# Shaping a minibinder against the SUV3 helicase domain

Target, the DEXQ-box helicase domain of an ATP-dependent RNA helicase SUV3 protein: MNSESGVYCGPLKLLASEVFYKTNAAGTKCDLVTGEERRFADPEGKPANHVACTVEMTNLTTVYEVAIIDEIQMMRDPQRGWAWTRALLGLQAKEIHLCGEKSTVRLVEDLMVTTGDQVEIREYKRLTKLNYQDRALGNKHLLLLINL

Starting binder, 74 residues: MKKERKKMRELKEKLKKNPDEVTKKDIEELAKEYVKQFKKDYGMVDNEKTNKIFVFNLEKQKKYFQKIKEENLQ

Predicted complex (target, then binder):
């Protein structure tokens, strides 16, 4: 009933596939959802509590415990950037972790003003952990993981 | 984003304090102005899909503030 749930939203099928395989190998059932295919951890096709997907395929109706949006600087991409904006503003999660370039920090901070979420940024080499603060607007906890 | 237009600031404040007075047209106007400003300031992509994402988010905020207002009155 109180199962942990999570979603990884990445820029490439290969990266989502890597998360899918590694998560399942670690003993946590995880599904794969990309524009071209859907793979289930359960051989009978029951949806798993964890999903690895390409950003365009992000499920906005499910409430997750943790969400990761990879390569957040892609919000500037002329063709695909809308999908990162959609994921960031639309995901329902208790914690949202953003990974990407330091150049995106100001954009994210200003976007979160429009939603009322507060962002706390901590810079770590490679595996940056971000502290978060609860915000009155939606009780969302937004964590930024900046990879230089 | 420190230099928001006065109209945008007034709409944001109205959304928070008097959400029932914020119309769908007000939300659509605010979304368009946000998208224009983020494109100008940060190079965020500006298209119809992005605009709809902002509209959806602002509608969620309106519902949130309506809920908070009701809770505070009880």
């Amino acid at each position: 009933m109180n199962s942990e749930s999570g979603v990884y939203c990445g820029p490439l099928k290969l990266l989502a596939s890597e998360v899918f395989y590694k998560t399942n190998a670690a003993g946590t059932k995880c599904d794969l959802v990309t524009g071209e295919e859907r793979r289930f951890a359960d051989p009978e096709g029951k949806p798993a509590n964890h999903v690895a997907c390409t950003v365009e395929m992000t499920n906005l109706t499910t409430v997750y415990e943790v969400a990761i949006i990879d390569e957040i600087q892609m919000m500037r991409d002329p063709q695909r950037g809308w999908a990162w904006t959609r994921a960031l503003l639309g995901l329902q999660a208790k914690e949202i972790h953003l990974c990407g370039e330091k150049s995106t920090v100001r954009l994210v901070e200003d976007l979160m003003v429009t939603t009322g979420d507060q962002v706390e940024i901590r810079e770590y080499k490679r595996l940056t952990k971000l502290n978060y603060q609860d915000r009155a607007l939606g009780n969302k906890h937004l964590l930024l993981l900046i990879n230089l | 984003m420190k230099k928001e237009r006065k109209k945008m600031r007034e709409l944001k404040e109205k959304l928070k304090k008097n959400p029932d007075e914020v119309t769908k047209k007000d939300i659509e106007e605010l979304a368009k102005e946000y998208v224009k400003q983020f494109k100008k300031d940060y190079g965020m992509v500006d298209n119809e899909k992005t605009n709809k994402i902002f509209v959806f988010n602002l509608e969620k905020q309106k519902k949130y503030f309506q809920k908070i207002k009701e809770e505070n009155l009880q």

The site centres on two largely helical stretches of the target, M75 to Q92 and R106 to G116. The binder meets it mainly with helix 2, helix 3 and the loop between them. Each step makes replacements in the incumbent, the best design so far. All structures and binding effects here are computed, not measured.

## Step 1: Y42L

Q: Binder Y42, in helix 2, packs against target R106, L107 and D110 and hydrogen-bonds to R76 and D110. What is the predicted consequence of Y42L?

A: Reduced binding is predicted, so the incumbent stays. The variant has no reliable pose, plausibly because leucine lacks both the broad ring and the hydroxyl that can bond to D110.

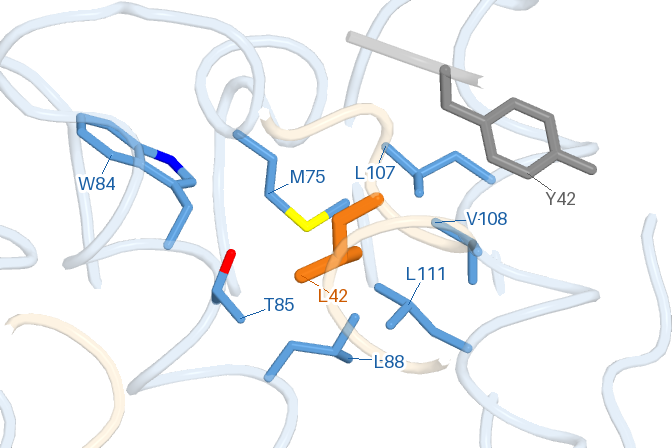
Y42L overlaid on the incumbent's pose near target M75, L107 and L111, with the old side chain gray, the new one orange and target residues blue. Dashes in these pictures mark polar contacts in a single prediction; the text counts only contacts that most of the models share.

## Step 2: N47E+I53V

Q: Binder loop residue N47 grazes target W82, while I53 in helix 3 rests on target W82, T85, R86 and L89. What happens to predicted binding with N47E+I53V?

A: It likely falls sharply, and the pair is dropped. No dependable pose emerges, and this step cannot separate the two replacements.

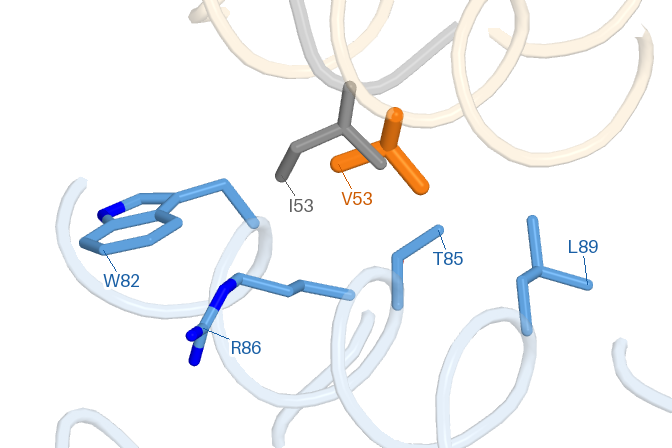
I53V beside target W82, T85, R86 and L89.

## Step 3: F54N+N57F+Y64H

Q: In binder helix 3, F54 packs against target L89 and L111, N57 bonds to the target L89 backbone, and Y64 has no steady contact. Is F54N+N57F+Y64H predicted to hurt or help?

A: It is predicted to hurt and is discarded. The pose is uncertain. Putting polar asparagine against two leucines is one possible cause.

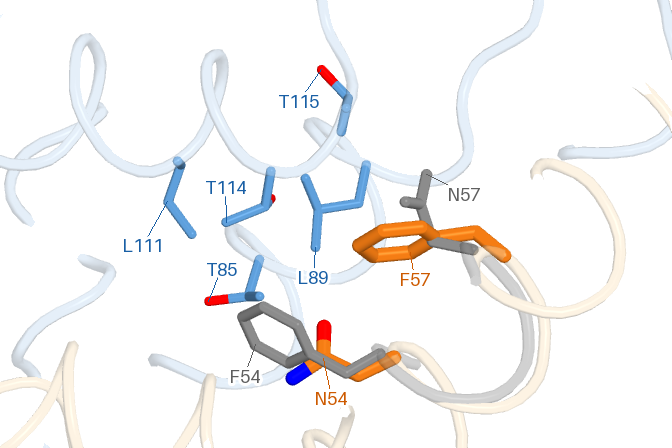
F54N and N57F overlaid on the incumbent's pose near target L89, L111 and T114.

## Step 4: M44L

Q: Binder loop residue M44 only brushes target M75 and T85. How would you summarise the predicted effect of M44L?

A: Enhanced binding is predicted, making this the incumbent. L44 packs against target M75, and binder Q61 gains a hydrogen bond to the target T115 backbone. Leucine, less flexible than methionine, may settle better on this nonpolar spot.

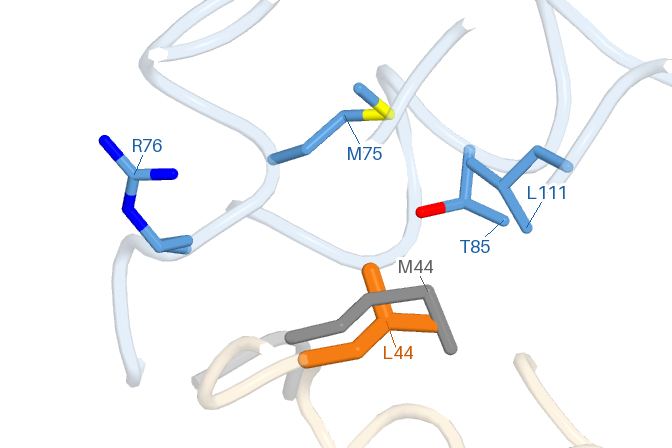
M44L near target M75, R76, T85 and L111.

## Step 5: I53V

Q: Binder I53 now rests on target R86 and L89. What happens to predicted binding with I53V alone?

A: It likely drops steeply, so isoleucine stays. No reliable pose is found. This replacement could account for step 2 by itself, though the contacts do not explain why one methyl group matters so much.

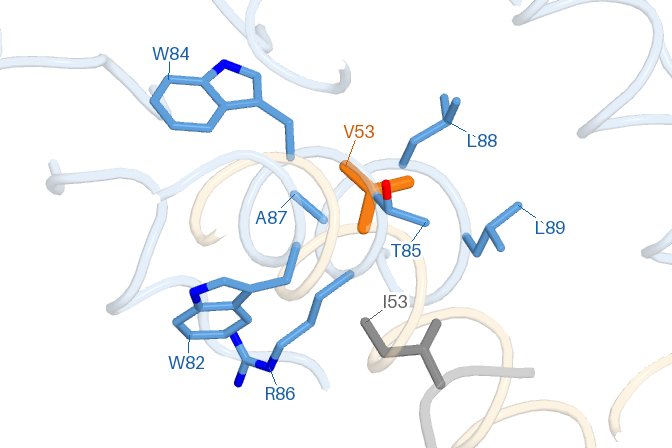
I53V overlaid on the incumbent's pose near target T85, R86 and L89.

## Step 6: V45N+Q61T

Q: Binder loop residue V45 packs against target P78. Binder Q61, in helix 3, touches target T115 and bonds to the T114 and T115 backbones. Should V45N+Q61T hurt or help in the model?

A: It hurts predicted binding badly and is dropped. The model cannot place the binder confidently. Threonine may be too short for glutamine's bonds, or asparagine too polar for the proline.

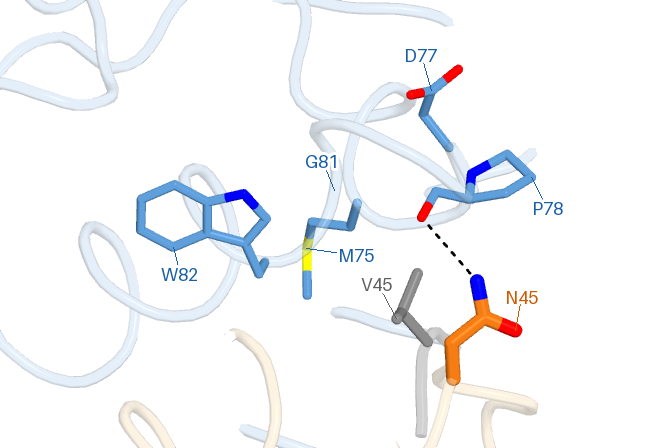
V45N near target M75, P78 and W82.

## Step 7: N57S

Q: Binder N57 now barely reaches target L89. What is the predicted consequence of N57S?

A: Essentially unaltered binding is predicted, and the incumbent stands. S57 grazes target T115, and binder V45 picks up target R76. One light contact seems to replace another.

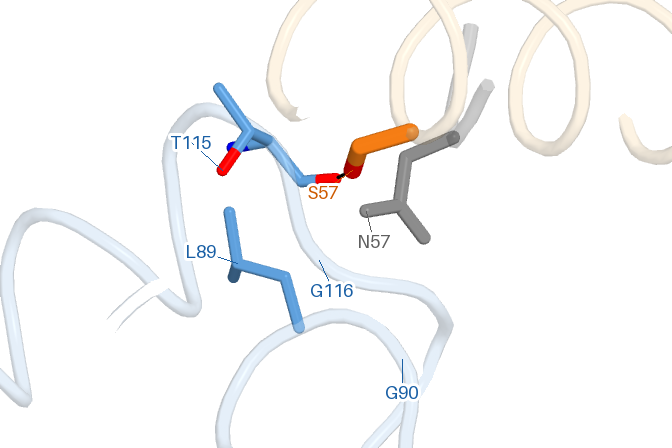
N57S near target L89, G90 and T115.

## Step 8: K49Y

Q: Binder K49, in helix 3, lies against target W82. What happens to predicted binding with K49Y?

A: It likely goes down, so lysine stays. The pose shifts and Y49 lies on target R86 instead. Binder M1 gains contact with target D110, and binder R5 forms a salt bridge to it but nears the like-charged target R106. Binder Y34 and F38 lose target T114, and binder I53 loses R86. The ring may fit poorly where a flexible chain lay.

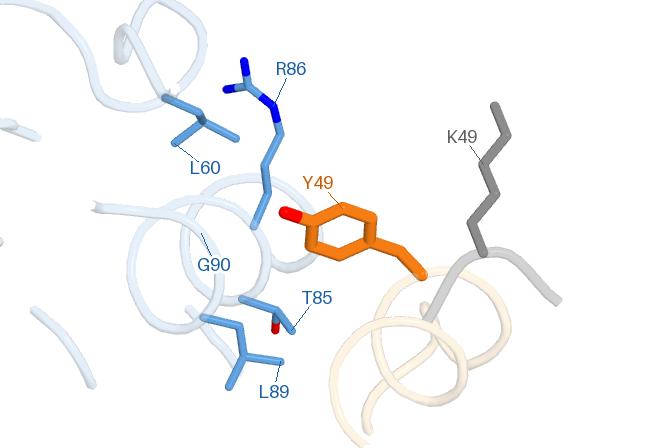
K49Y near target T85, R86 and L89, with the old binder overlaid on the new pose.

## Step 9: K60T

Q: Binder K60, in helix 3, has no steady target contact. Is K60T predicted to hurt or help?

A: It is predicted to hurt greatly and is discarded. No trustworthy pose remains. Contacts offer no explanation, although β-branched threonine may unsettle the helix.

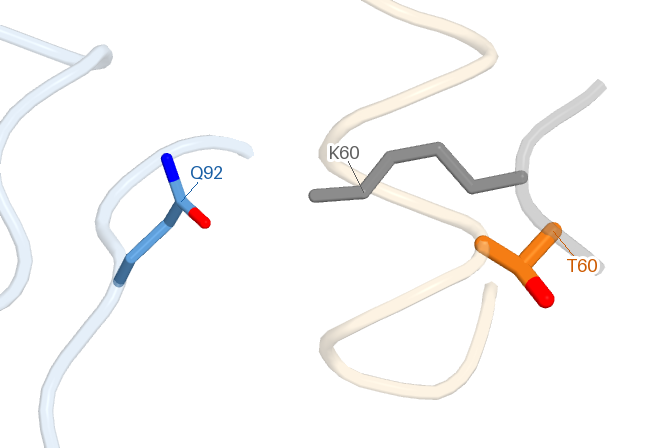
K60T near target Q92.

## Step 10: Y42S+V45H

Q: Binder Y42 packs against target R106, L107 and D110 and hydrogen-bonds to D110, while binder V45 touches target P78. How would you summarise the predicted effect of Y42S+V45H?

A: Greatly reduced binding is predicted, so neither is kept. The pose is unreliable. Losing the tyrosine ring is a suspect, as in step 1, but histidine may contribute.

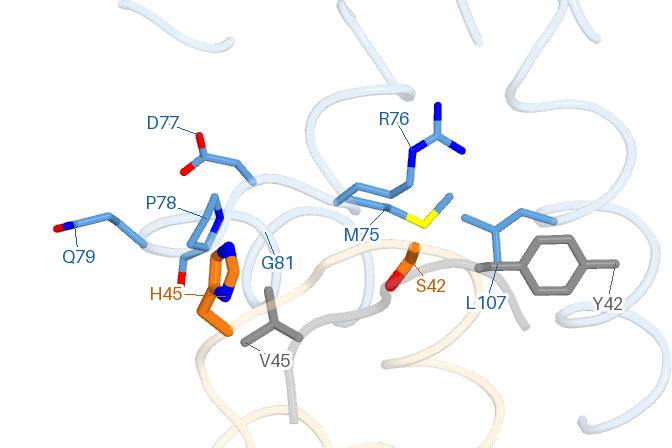
Y42S and V45H overlaid on the incumbent's pose near target R76, P78 and L107.

## Step 11: I53A

Q: Binder I53 sits on target R86 and L89. What happens to predicted binding with I53A?

A: It likely goes up, giving a new incumbent. A53 packs against target T85 and R86. Binder F56 gains target G90, and binder K60 bonds to the target L89 and G90 backbones. Small, helix-friendly alanine may let helix 3 settle closer. Size alone cannot be the rule, since valine fares much worse than isoleucine.

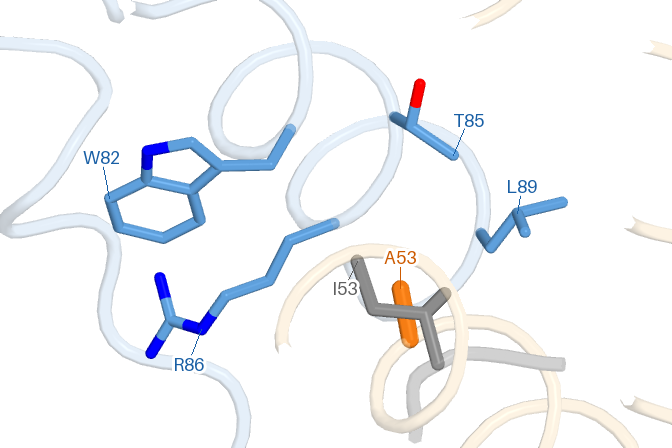
I53A beside target W82, T85, R86 and L89.

## Step 12: N57K

Q: Binder N57 now touches target L89 and bonds to its backbone. Should N57K hurt or help in the model?

A: Neither, by prediction, so asparagine stays. K57 keeps the packing and forms a salt bridge with target D117, but binder K60 loses both backbone bonds. The gains and losses may cancel.

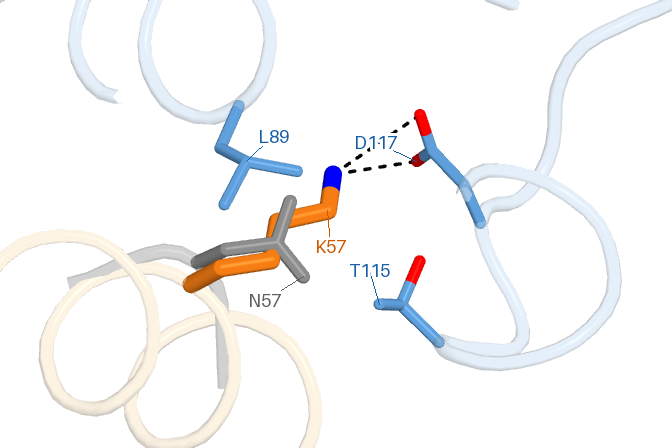
N57K near target L89, T115 and D117.

## Step 13: F38P+F65M

Q: Binder F38, in helix 2, covers target L107, D110, L111 and T114. Binder F65, in helix 3, has no steady contact. What is the predicted consequence of F38P+F65M?

A: Much weaker binding is predicted, and the pair is dropped. No confident placement emerges. Proline is the likelier cause, since it disrupts helical hydrogen bonding.

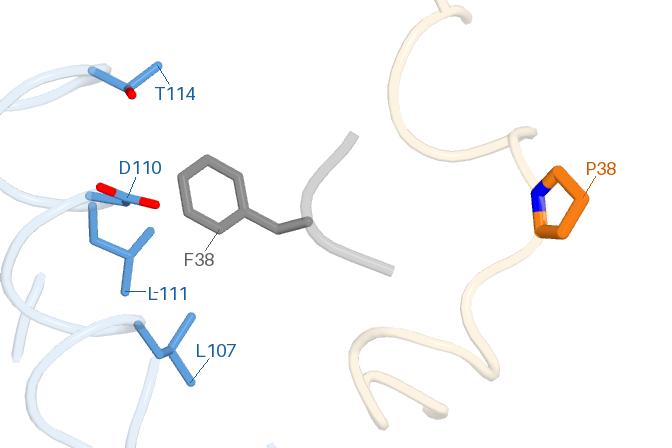
F38P overlaid on the incumbent's pose near target L107, D110, L111 and T114.

## Step 14: K49M+F65H

Q: Binder K49 lies against target W82, and binder F65 has no lasting contact. What happens to predicted binding with K49M+F65H?

A: It likely stays put, as does the incumbent. M49 still packs against W82, and H65 makes no steady contact. A long, flexible chain at 49 appears sufficient, charged or not.

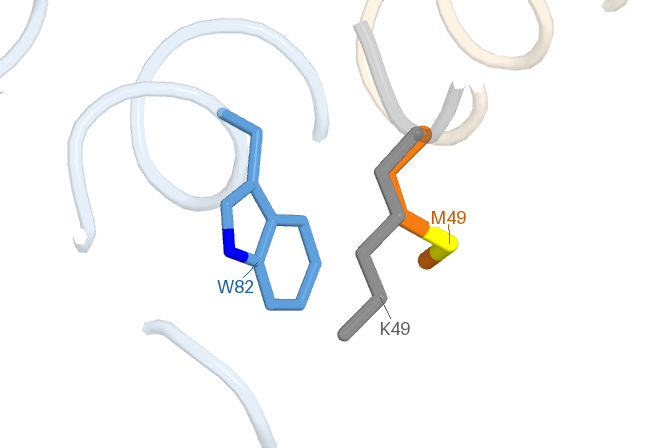
K49M beside target W82.

## Step 15: N18H

Q: Binder loop residue N18 makes no steady target contact. Is N18H predicted to hurt or help?

A: Neither is predicted, and it is not kept. H18 also stays clear of the target, which probably explains the indifference.

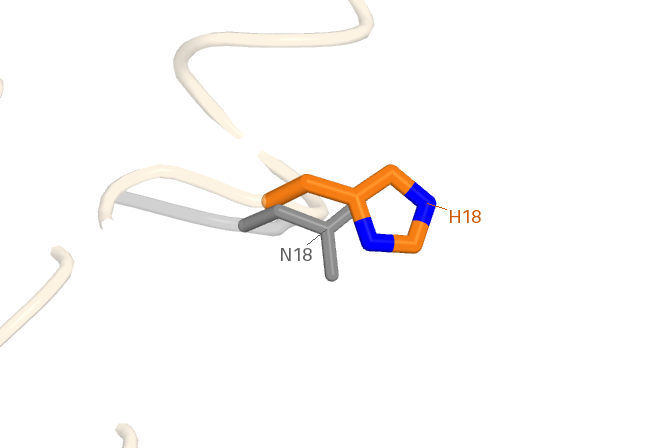
N18H, with no target residue close enough to draw.

## Step 16: K12L+A31V+V45A

Q: Binder K12 in helix 1 and A31 in helix 2 lack steady contacts, while binder V45 touches target P78. How would you summarise the predicted effect of K12L+A31V+V45A?

A: Enhanced binding is predicted, and all three join the incumbent. L12 grazes target V113 and T114, and V31 has no steady contact. A45 touches target G81 and bonds backbone to backbone with target M75.

Binder R5 gains a salt bridge to target D110, and binder F54 gains target T85. Binder F38 loses target T114, while binder N57's packing and K60's bond to target L89 disappear. Alanine may let the loop approach more closely, but no replacement earns sole credit.

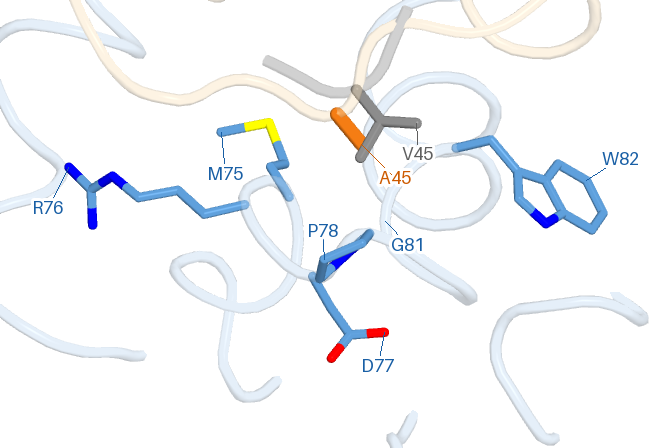
V45A near target M75, P78 and G81.

## Step 17: F38L+N72G

Q: Binder F38 packs against target L107, D110 and L111, whereas binder N72 in helix 3 has no steady contact. What happens to predicted binding with F38L+N72G?

A: It likely goes up, and both are carried forward. L38 keeps L107 and D110, and G72 makes no steady contact. Binder M1 gains target D110, binder L12 packs against target T114, and binder Y34 bonds to the D110 backbone, though binder A45 loses target G81. Smaller leucine may let its neighbours settle, but its effect is not isolated.

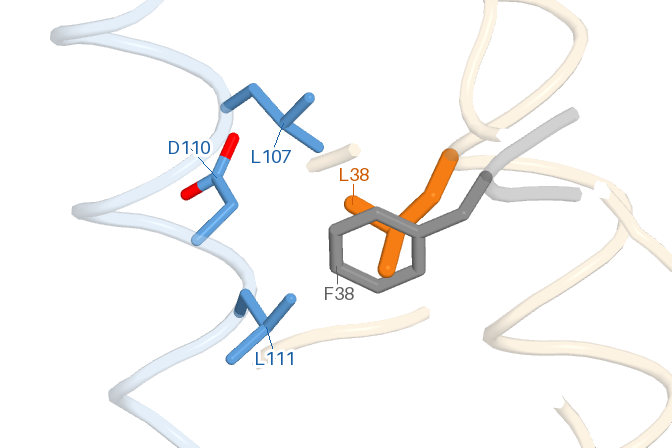
F38L beside target L107, D110 and L111.

## Step 18: Y34E+A45L+K60I

Q: Binder Y34, in helix 2, packs against target D110 and T114 and bonds to the D110 backbone. Binder A45 bonds to the target M75 backbone, and binder K60 grazes target Q92. Should Y34E+A45L+K60I hurt or help in the model?

A: It hurts predicted binding severely and is discarded. L45 keeps its bond and adds target P78, G81 and W82, but E34 and I60 have no steady contacts. Binder R5 loses its salt bridge, and binder L38 loses target L107. Placing glutamate near the acidic D110 may be part of the cost.

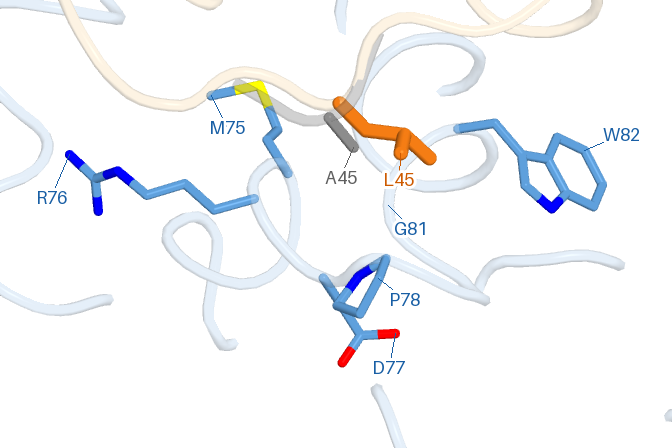
A45L near target M75, P78, G81 and W82.

## Step 19: R9L+A45N+N47M

Q: Binder R9, in helix 1, packs against target V113. Binder A45 bonds to the target M75 backbone, and binder N47 brushes target P78 and W82. What is the predicted consequence of R9L+A45N+N47M?

A: Sharply reduced binding is predicted, so the incumbent stands. L9 keeps V113, and M47 has no steady contact. N45 trades the M75 bond for one to the target D77 backbone and touches P78. Binder L38 loses target L107, and binder A53 loses target R86, suggesting that an altered loop may unseat both helices.

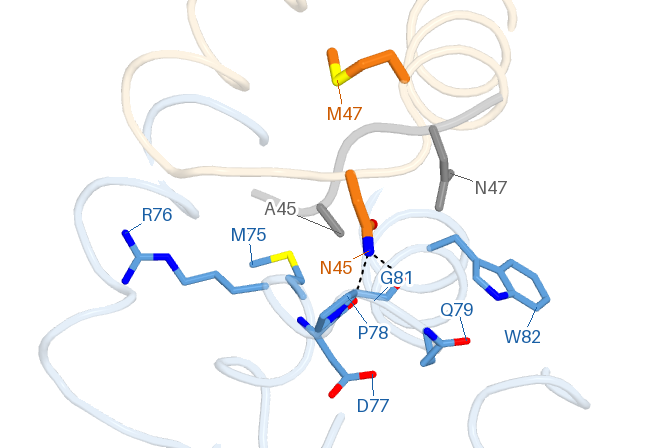
A45N and N47M near target M75, D77, P78 and W82.

## What this target wants

The best design, from step 17, carries K12L+A31V+F38L+M44L+V45A+I53A+N72G. It has a confidently modelled interface and is predicted to bind far better than the start.

Final binder: MKKERKKMRELLEKLKKNPDEVTKKDIEELVKEYVKQLKKDYGLADNEKTNKAFVFNLEKQKKYFQKIKEEGLQ

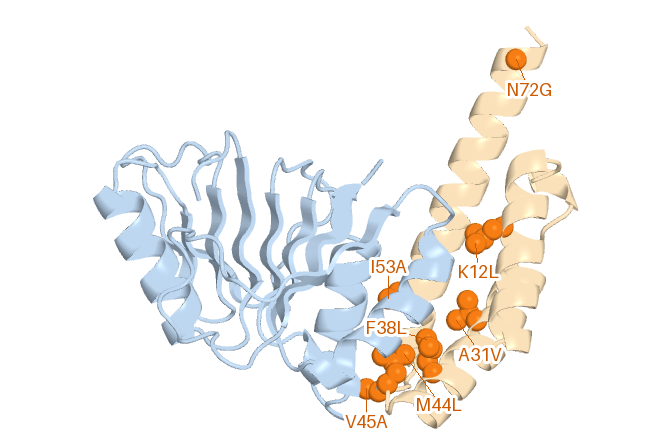
The final complex, with the target pale blue, the binder pale orange and side chains that differ from the start as orange spheres.

Around target L107, D110 and T114, the predictions favor tyrosines at binder 34 and 42, which both pack and hydrogen-bond, with leucine at 38. Binder R5 pairs with target D110, while binder M8, R9 and L12 cover target V113 and T114.

In the binder loop, they favor leucine at 44 against target M75 and L107, and a small residue at 45 that preserves the M75 backbone bond. In helix 3, they favor a flexible chain at 49 on target W82, alanine at 53 against target R86, and phenylalanine at 54 over target T85, L89, L111 and T114. Binder N57 and Q61 bond to the target T114 backbone, although 57 tolerates serine or lysine in earlier incumbents.

The single replacements to avoid are Y42L, K49Y, I53V and K60T. Glutamate at binder 34, proline at 38, asparagine at 54, threonine at 61, and asparagine, histidine or leucine at 45 are also suspect, but appear only in combinations. An added contact or salt bridge does not by itself improve predicted binding.